Side-chain swaps in an antibody against a four-helix bundle copper-binding protein

The antibody Fv covers a patch where two loops, and the helix ends beside them, lie together on a four-helix bundle copper-binding protein from the Bacteroidota/Chlorobiota group. The surface is rich in acidic side chains, with a histidine, a methionine and a phenylalanine among them.

Target sequence: MKPLNNEIQQCIDECNACITAARICLDQHMGEPDMKKCHQLCLDCIALCTACVQMLASQSDYVNRVCAICADLCKACAEECSKFDSEVCKQCAEKCKACAESCAKMAA

Starting antibody: VH: EVQLVESGGGLVQPGGSLRLSCAASGFTLSIYMMNWVRQAPGKGLEWVGFIRDEGSGDTTEYSTSVKGRFTISRDNSKNTLYLQMNSLRAEDTAVYYCARSVRRFSLSFWGQGTLVTVSS VL: DIQMTQSPSSLSASVGDRVTITCRASSSISYLHWYQQKPGKAPKLLIYDTDTLQSGVPSRFSGSGSGTDYTLTISSLQPEDFATYYCQQYSSNVITFGQGTKLEIK

A model of the two together, with the target as the first chain:
Amino acid sequence: MKPLNNEIQQCIDECNACITAARICLDQHMGEPDMKKCHQLCLDCIALCTACVQMLASQSDYVNRVCAICADLCKACAEECSKFDSEVCKQCAEKCKACAESCAKMAA
Amino acid sequence: EVQLVESGGGLVQPGGSLRLSCAASGFTLSIYMMNWVRQAPGKGLEWVGFIRDEGSGDTTEYSTSVKGRFTISRDNSKNTLYLQMNSLRAEDTAVYYCARSVRRFSLSFWGQGTLVTVSS
Amino acid sequence: DIQMTQSPSSLSASVGDRVTITCRASSSISYLHWYQQKPGKAPKLLIYDTDTLQSGVPSRFSGSGSGTDYTLTISSLQPEDFATYYCQQYSSNVITFGQGTKLEIK
């Protein structure tokens, strides 16, 4: 079994960290009306980053286009989560920002 | 339904101590930043301090007017926030509110307040 | 500590008037919020982060500003708007309120 190159593996790791942080942020504050937009973005990030991980691992011919959308979405999620006064939202913002940067590299 | 109910206010002599409670219901207290704010009769609002959520380490910050005399804490098993007030002075006379922060240190939800009177 | 100065300290106005309240910080701040307080009640958040209305706040309220100078505007005053208004700043782990502006019926 041949390992993926370092850039692809790093992007997978950052997408998985973003999925984890977004899920924690969503579940801890679920039902908070002031976080509705944040939570909708977290759900979208979980869905799209999950697809990105699988397509990066298989080196799909479509992965560059999916990563471009994922970068935009993770950037929006990071910006919204940074507005909130809790550690899980701070971690979500940091992980989504890192994911957005890695996905942007994959899209180029 | 989200509720914050302050209690423990009353009359106390200068130099005395008092502990205020803020009972939270309808949400888990430990995952939010919580504040104490006071208002002297006929006067404006004065921030007392905050405690960060448990994930941030329950770290606290205080206004200079109370630092060293007041301590904010929380008991997660009782879903209750506390303000321990020591070395009380006449200028500490106020209605004390607890308030929840959700975004950018704004105080989006407030309790009804409890009156503390410091006089001889 | 950062000082927050509101102007005016009090104001008399009529229903339908446009009202502007200002808040000045002694130095640059990170976040600015506005509160309304009616007698015997806890304060209510109106506007957070300079210009964003809290849910349920009427559109006649608006906020603006940057750096050290901020304003709250009520475009057409209603009977229920007579109250005391406070600004609140956050910067560097410190929260400070302005001294308040009492808005009274003329």

All structures and outcomes here are computed, not measured, and reflect how a structure prediction model rates each variant's interface. Numbering is sequential along each chain. H: and L: mark the antibody's heavy and light chains, and target residues have no prefix. Each candidate is made from and compared with the template, meaning the best design so far.

At the start, the heavy chain dominates the interface. CDR-H1 lies against Gln28, His29 and Glu32, while CDR-H2 meets Ser86 and Glu87. CDR-H3 forms a salt bridge with Glu32 and uses its backbone to hydrogen-bond with Lys83 and Asp85.

The first candidate is H:Ile31→Tyr in CDR-H1, where the isoleucine rests against the helical residues Gln28 and His29. It ranks better and becomes the template. The tyrosine keeps only the Gln28 contact, while neighboring H:Tyr32 gains a hydrogen bond to His29 and H:Met33 eases away from Asp85. The benefit may be partly indirect, with a flat ring against Gln28 letting the next residue sit better on the helix.

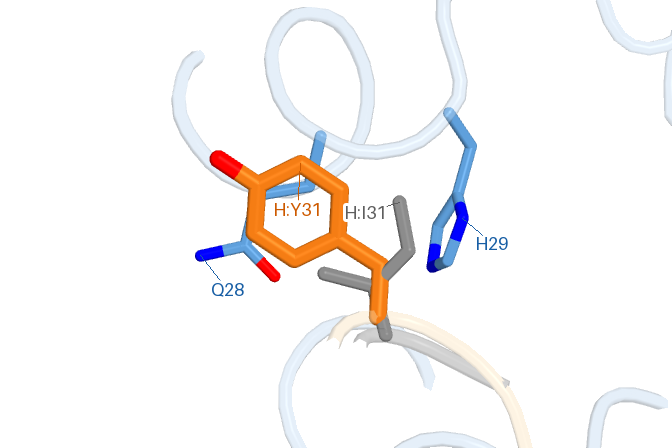
H:Ile31→Tyr beside Gln28 and His29, with the old side chain in gray, the new one in orange and target residues in blue. Each close-up shows one of several predicted models, with close polar atoms joined by dashes; only those that persist from model to model count as bonds in the text.

L:Gln54→Tyr changes a CDR-L2 residue that only grazes Asp34. Predicted affinity stays about the same, so the glutamine remains. The tyrosine does settle against Asp34, but an aromatic ring probably gains little from lying on an exposed carboxylate.

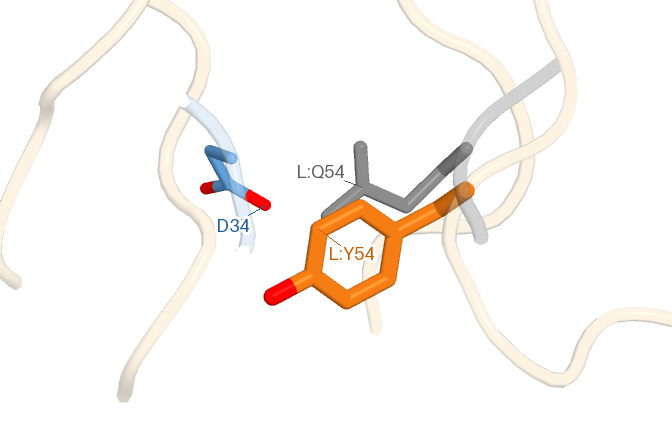
L:Gln54→Tyr next to Asp34.

H:Val102→Ile + H:Phe105→Tyr alters CDR-H3. The valine contacts Glu32, Met35 and Phe84, and both old residues hydrogen-bond to Asp85 through their backbones. Predicted affinity rises, and both swaps enter the template. The backbone bonds survive, H:Tyr105 now leans on Asp85, and H:Tyr32 packs against Glu32. However, the isoleucine loses the valine's packing, and H:Arg103 loses a hydrogen bond to the Asp34 backbone. A closer fit around Asp85 may outweigh these losses, though neither swap can be credited alone.

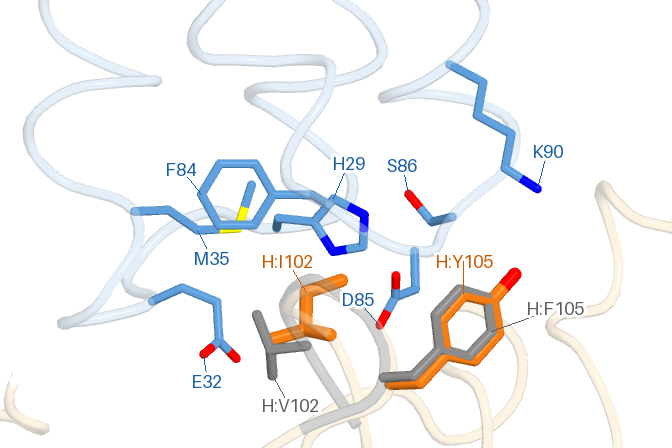
H:Val102→Ile + H:Phe105→Tyr among target residues including Glu32, Met35, Phe84 and Asp85.

H:Tyr31→Thr + H:Tyr105→Asn puts small polar residues in place of the rings lying on Gln28 and Asp85. This candidate ranks worse and is dropped. The threonine only brushes Gln28, His29 and Ser86, and the asparagine retains the backbone bond to Asp85 without the packing. H:Tyr32 loses its hydrogen bond to His29, although H:Ser108 gains one to Asp34. The shorter side chains likely cover too little surface, but the cost cannot be divided between them.

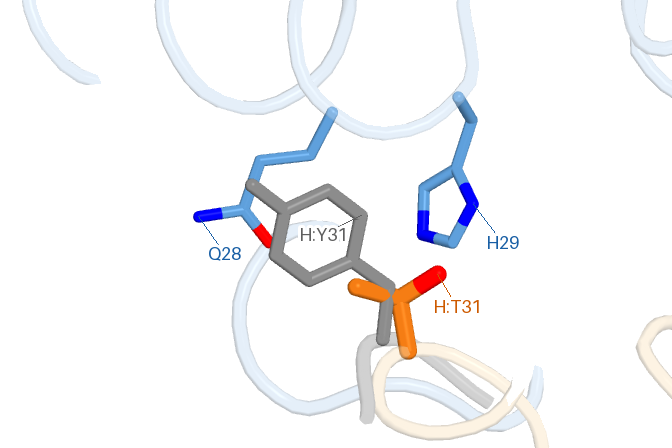
H:Tyr31→Thr near Gln28 and His29.

H:Arg100→Lys + L:Thr50→Ala changes the CDR-H3 residue that forms the salt bridge with Glu32, along with a CDR-L2 residue that has no stable contact. The pair is predicted to be helpful and is carried forward. Lysine preserves the salt bridge, and the alanine stays off the target. Nearby, H:Ile102 now contacts Glu32, H:Arg103 regains its bond to the Asp34 backbone, and H:Ser108 hydrogen-bonds to Asp34. Lysine's smaller charged group may let the loop settle closer, though an indirect effect of the alanine is also possible.

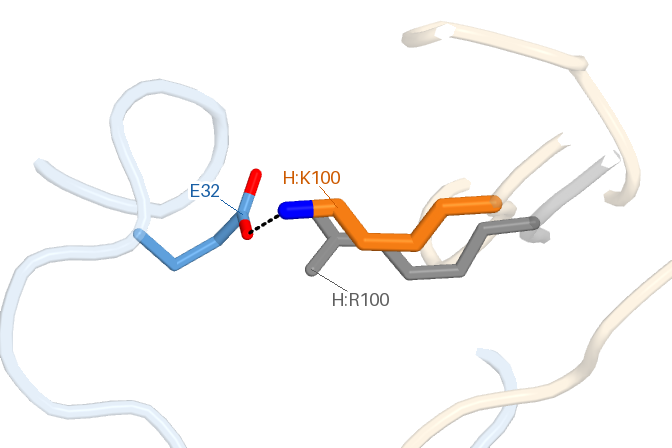
H:Arg100→Lys facing Glu32.

H:Tyr32→Arg replaces a CDR-H1 ring that both packs against and hydrogen-bonds to His29 and Glu32. Predicted affinity falls sharply, and the tyrosine stays. The new contacts look attractive: arginine forms a salt bridge with Glu32, keeps both kinds of contact with His29 and bonds to the Gln28 backbone. Packing on Glu32 is gone, however, as is a hydrogen bond from H:Ser56 to the Glu87 backbone. These losses do not clearly explain so large a fall, but a rigid ring may brace this site in a way a flexible cation cannot.

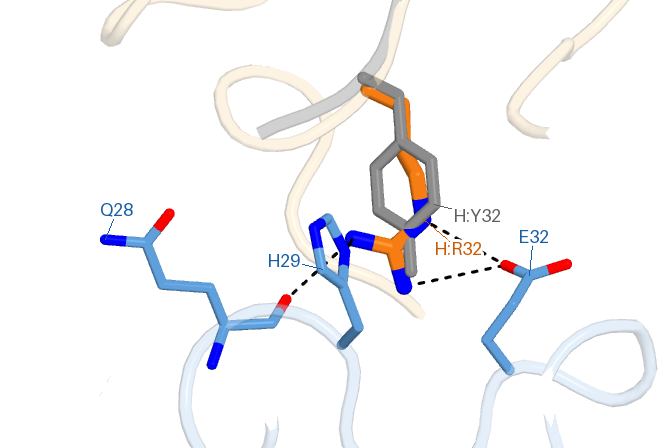
H:Tyr32→Arg with Gln28, His29 and Glu32.

H:Tyr31→Ile + H:Lys100→Arg restores two starting residues, replacing the ring on Gln28 and the lysine paired with Glu32. It ranks far worse, so the template stands. Isoleucine again touches Gln28 and His29, arginine keeps the salt bridge, and H:Ile102 gains contact with Asp34. The losses lie elsewhere: H:Tyr32 packing on Glu32, the H:Ser56 bond to Glu87, and a salt bridge between H:Arg103 and Asp34. This suggests that one or both positions matter through how they seat their neighbors.

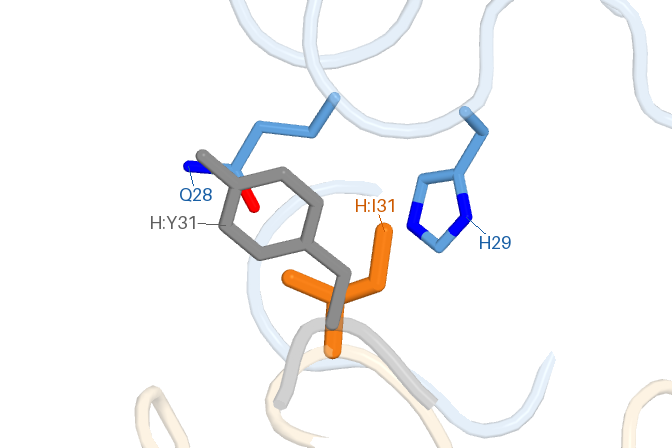
H:Tyr31→Ile beside Gln28 and His29.

L:Ile29→Val + L:Thr52→Ser trims residues in CDR-L1 and CDR-L2, neither in lasting contact with the target. The ranking hardly moves, and the swaps are not kept. The new residues make no stable contact either, which probably explains the indifference.

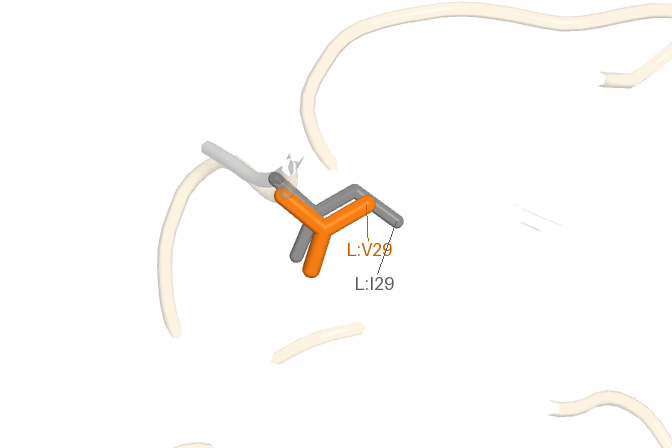
L:Ile29→Val, with no target residue close enough to draw.

H:Met33→Ala shortens a CDR-H1 side chain that now just skims Asp85. The swap is predicted to be harmless, but offers no gain and is not adopted. Alanine has no regular contact with the target, so the methionine's light touch seems dispensable.

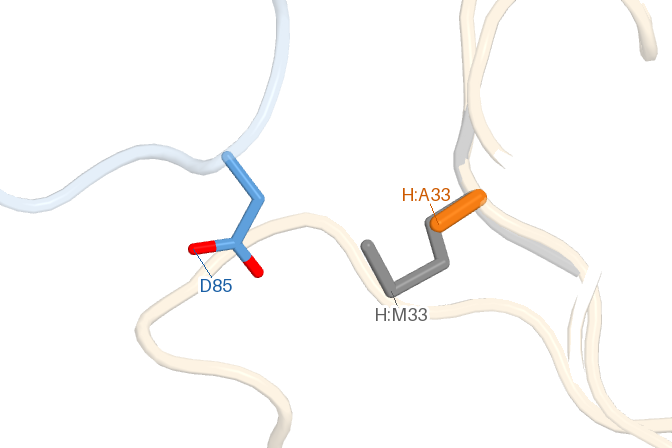
H:Met33→Ala near Asp85.

L:Ser30→Asp + L:Ser92→Asn replaces serines in CDR-L1 and CDR-L3 that lie outside the interface. Predicted affinity holds level, and the template is unchanged. Neither new residue engages the target, and the added negative charge is presumably too distant to be repelled by the acidic patch.

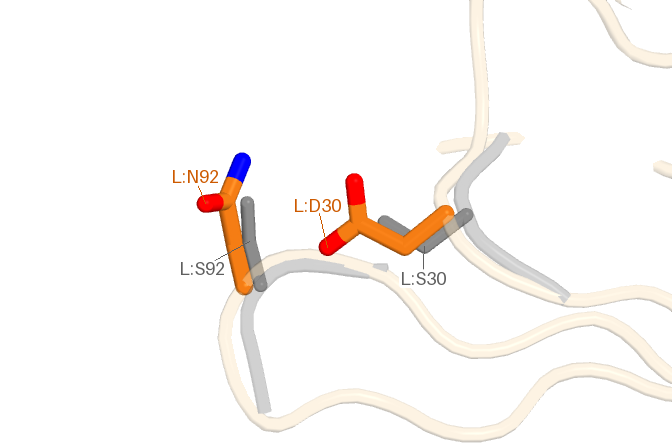
L:Ser30→Asp + L:Ser92→Asn, with no target residue near enough to show.

H:Tyr32→Ser keeps a hydroxyl but removes the ring that lies on His29 and Glu32. It is predicted to be very harmful and is discarded. Serine scarcely reaches Glu32, and both hydrogen bonds disappear. H:Ile102 also loses its Glu32 contact and H:Ser56 its bond to Glu87, while H:Phe109 picks up a contact with Pro33. Together with the arginine result, this suggests that the site needs tyrosine's combination of a flat surface and a far-reaching hydroxyl.

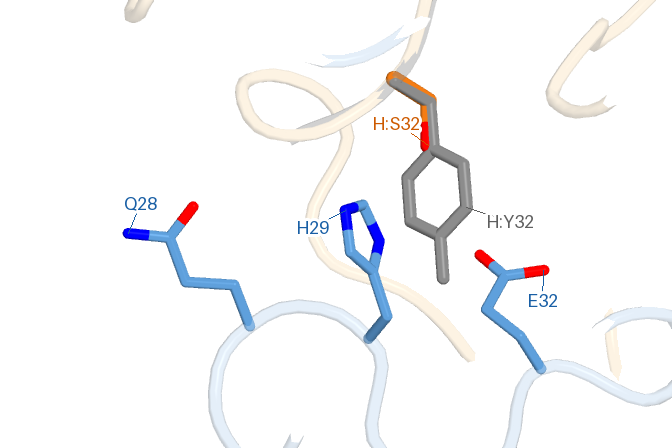
H:Tyr32→Ser with Gln28, His29 and Glu32.

L:Ser92→Asn is next tried alone, at a CDR-L3 position without a persistent target contact. It ranks about the same and is left out. The asparagine finds no partner on the target, consistent with its behavior in the earlier pair.

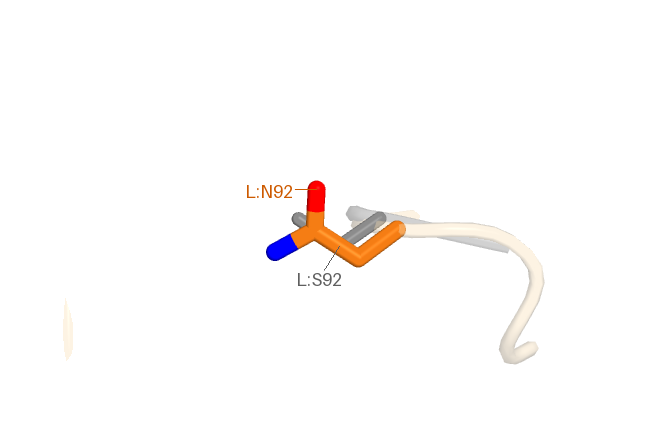
L:Ser92→Asn, with no target residue within drawing range.

L:Ile29→Val + L:Ser92→Asn combines two light-chain swaps at positions off the contact surface. The predicted effect is neutral, and the template stays. Both new residues remain unengaged, and nothing suggests that they cooperate.

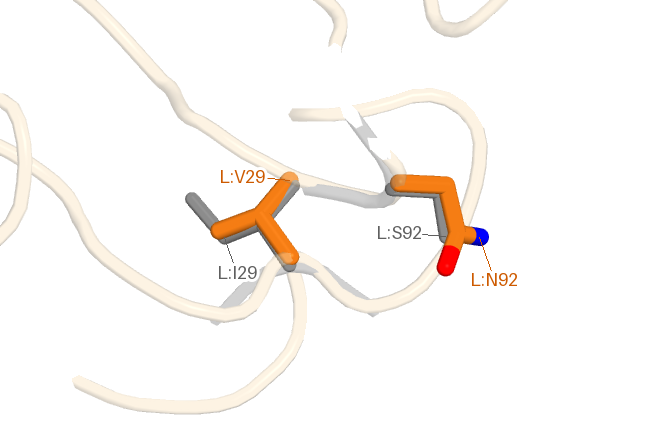
L:Ile29→Val + L:Ser92→Asn, with the target too distant to draw.

H:Asp53→His + L:Gln54→Asn changes both chains. The CDR-H2 aspartate sits against Ser86 and hydrogen-bonds to the Glu87 backbone, while the glutamine hydrogen-bonds to Asp34 in the current template. The candidate ranks far worse and is rejected. The model cannot place this antibody reliably, so no new contacts can be described. Aspartate is well suited to accepting a backbone hydrogen bond at the start of a helix, where a bulkier histidine may not fit, and asparagine may be too short to reach Asp34. The earlier tolerance of L:Gln54→Tyr points toward the heavy-chain swap, but that was on a different template, so the cause remains uncertain.

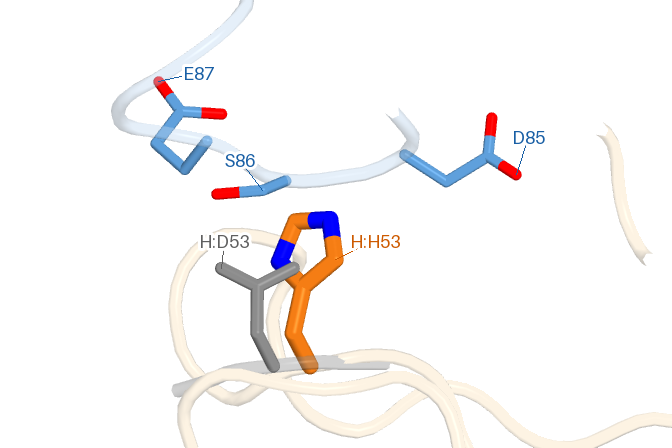
H:Asp53→His beside Asp85, Ser86 and Glu87.

H:Met33→Ala + L:Ile29→Val shortens the methionine that grazes Asp85 and an isoleucine outside the interface. Predicted affinity is essentially unchanged, and neither swap is kept. Neither replacement holds a target contact, again suggesting that these side chains contribute little.

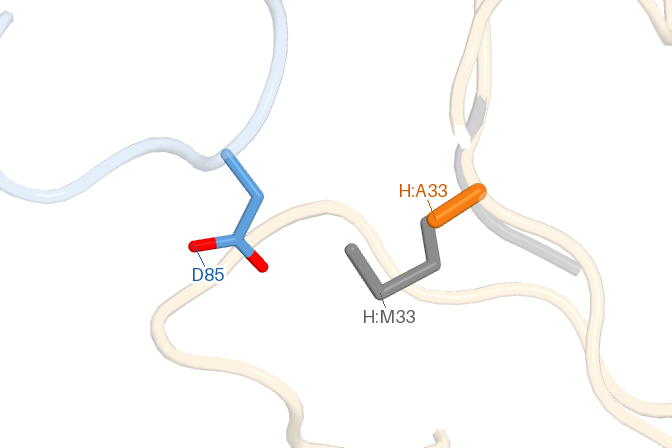
H:Met33→Ala alongside Asp85.

The best design overall carries H:Ile31→Tyr + H:Arg100→Lys + H:Val102→Ile + H:Phe105→Tyr + L:Thr50→Ala. It ranks far better than the starting antibody, and its interface is predicted with confidence.

Final antibody: VH: EVQLVESGGGLVQPGGSLRLSCAASGFTLSYYMMNWVRQAPGKGLEWVGFIRDEGSGDTTEYSTSVKGRFTISRDNSKNTLYLQMNSLRAEDTAVYYCAKSIRRYSLSFWGQGTLVTVSS VL: DIQMTQSPSSLSASVGDRVTITCRASSSISYLHWYQQKPGKAPKLLIYDADTLQSGVPSRFSGSGSGTDYTLTISSLQPEDFATYYCQQYSSNVITFGQGTKLEIK

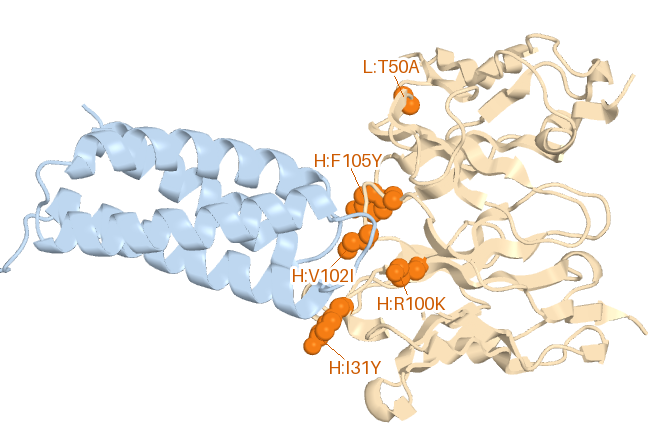
The whole final complex, with the target in pale blue, the antibody in pale orange and side chains that differ from the start as orange spheres.

For this target, the predictions favor a heavy chain that lays aromatic rings on the helix and brings positive charge to the acidic loop beside it. The clearest preference is for H:Tyr32 against His29 and Glu32, followed by H:Tyr31 on Gln28. In CDR-H3, they favor H:Lys100 paired with Glu32, hydrophobic H:Ile102 against Glu32 and Phe84, and H:Tyr105 on Asp85, although each arrived with another swap. H:Arg103 supplies a salt bridge to Asp34, and the backbone from H:Ile102 to H:Tyr105 holds Lys83 and Asp85. Polar H:Asp53 and H:Ser56 bond to the Glu87 backbone, while H:Ser108 and L:Gln54 bond to Asp34.

The predictions argue against trading H:Tyr32 for a small residue or even a complementary charge. They also disfavor shrinking H:Tyr31 and H:Tyr105 together, reverting H:Tyr31 and H:Lys100 together, or disturbing H:Asp53 and L:Gln54 together. H:Met33 and the light-chain positions tested in neutral candidates tolerate the swaps tried, but offer no predicted gain from them.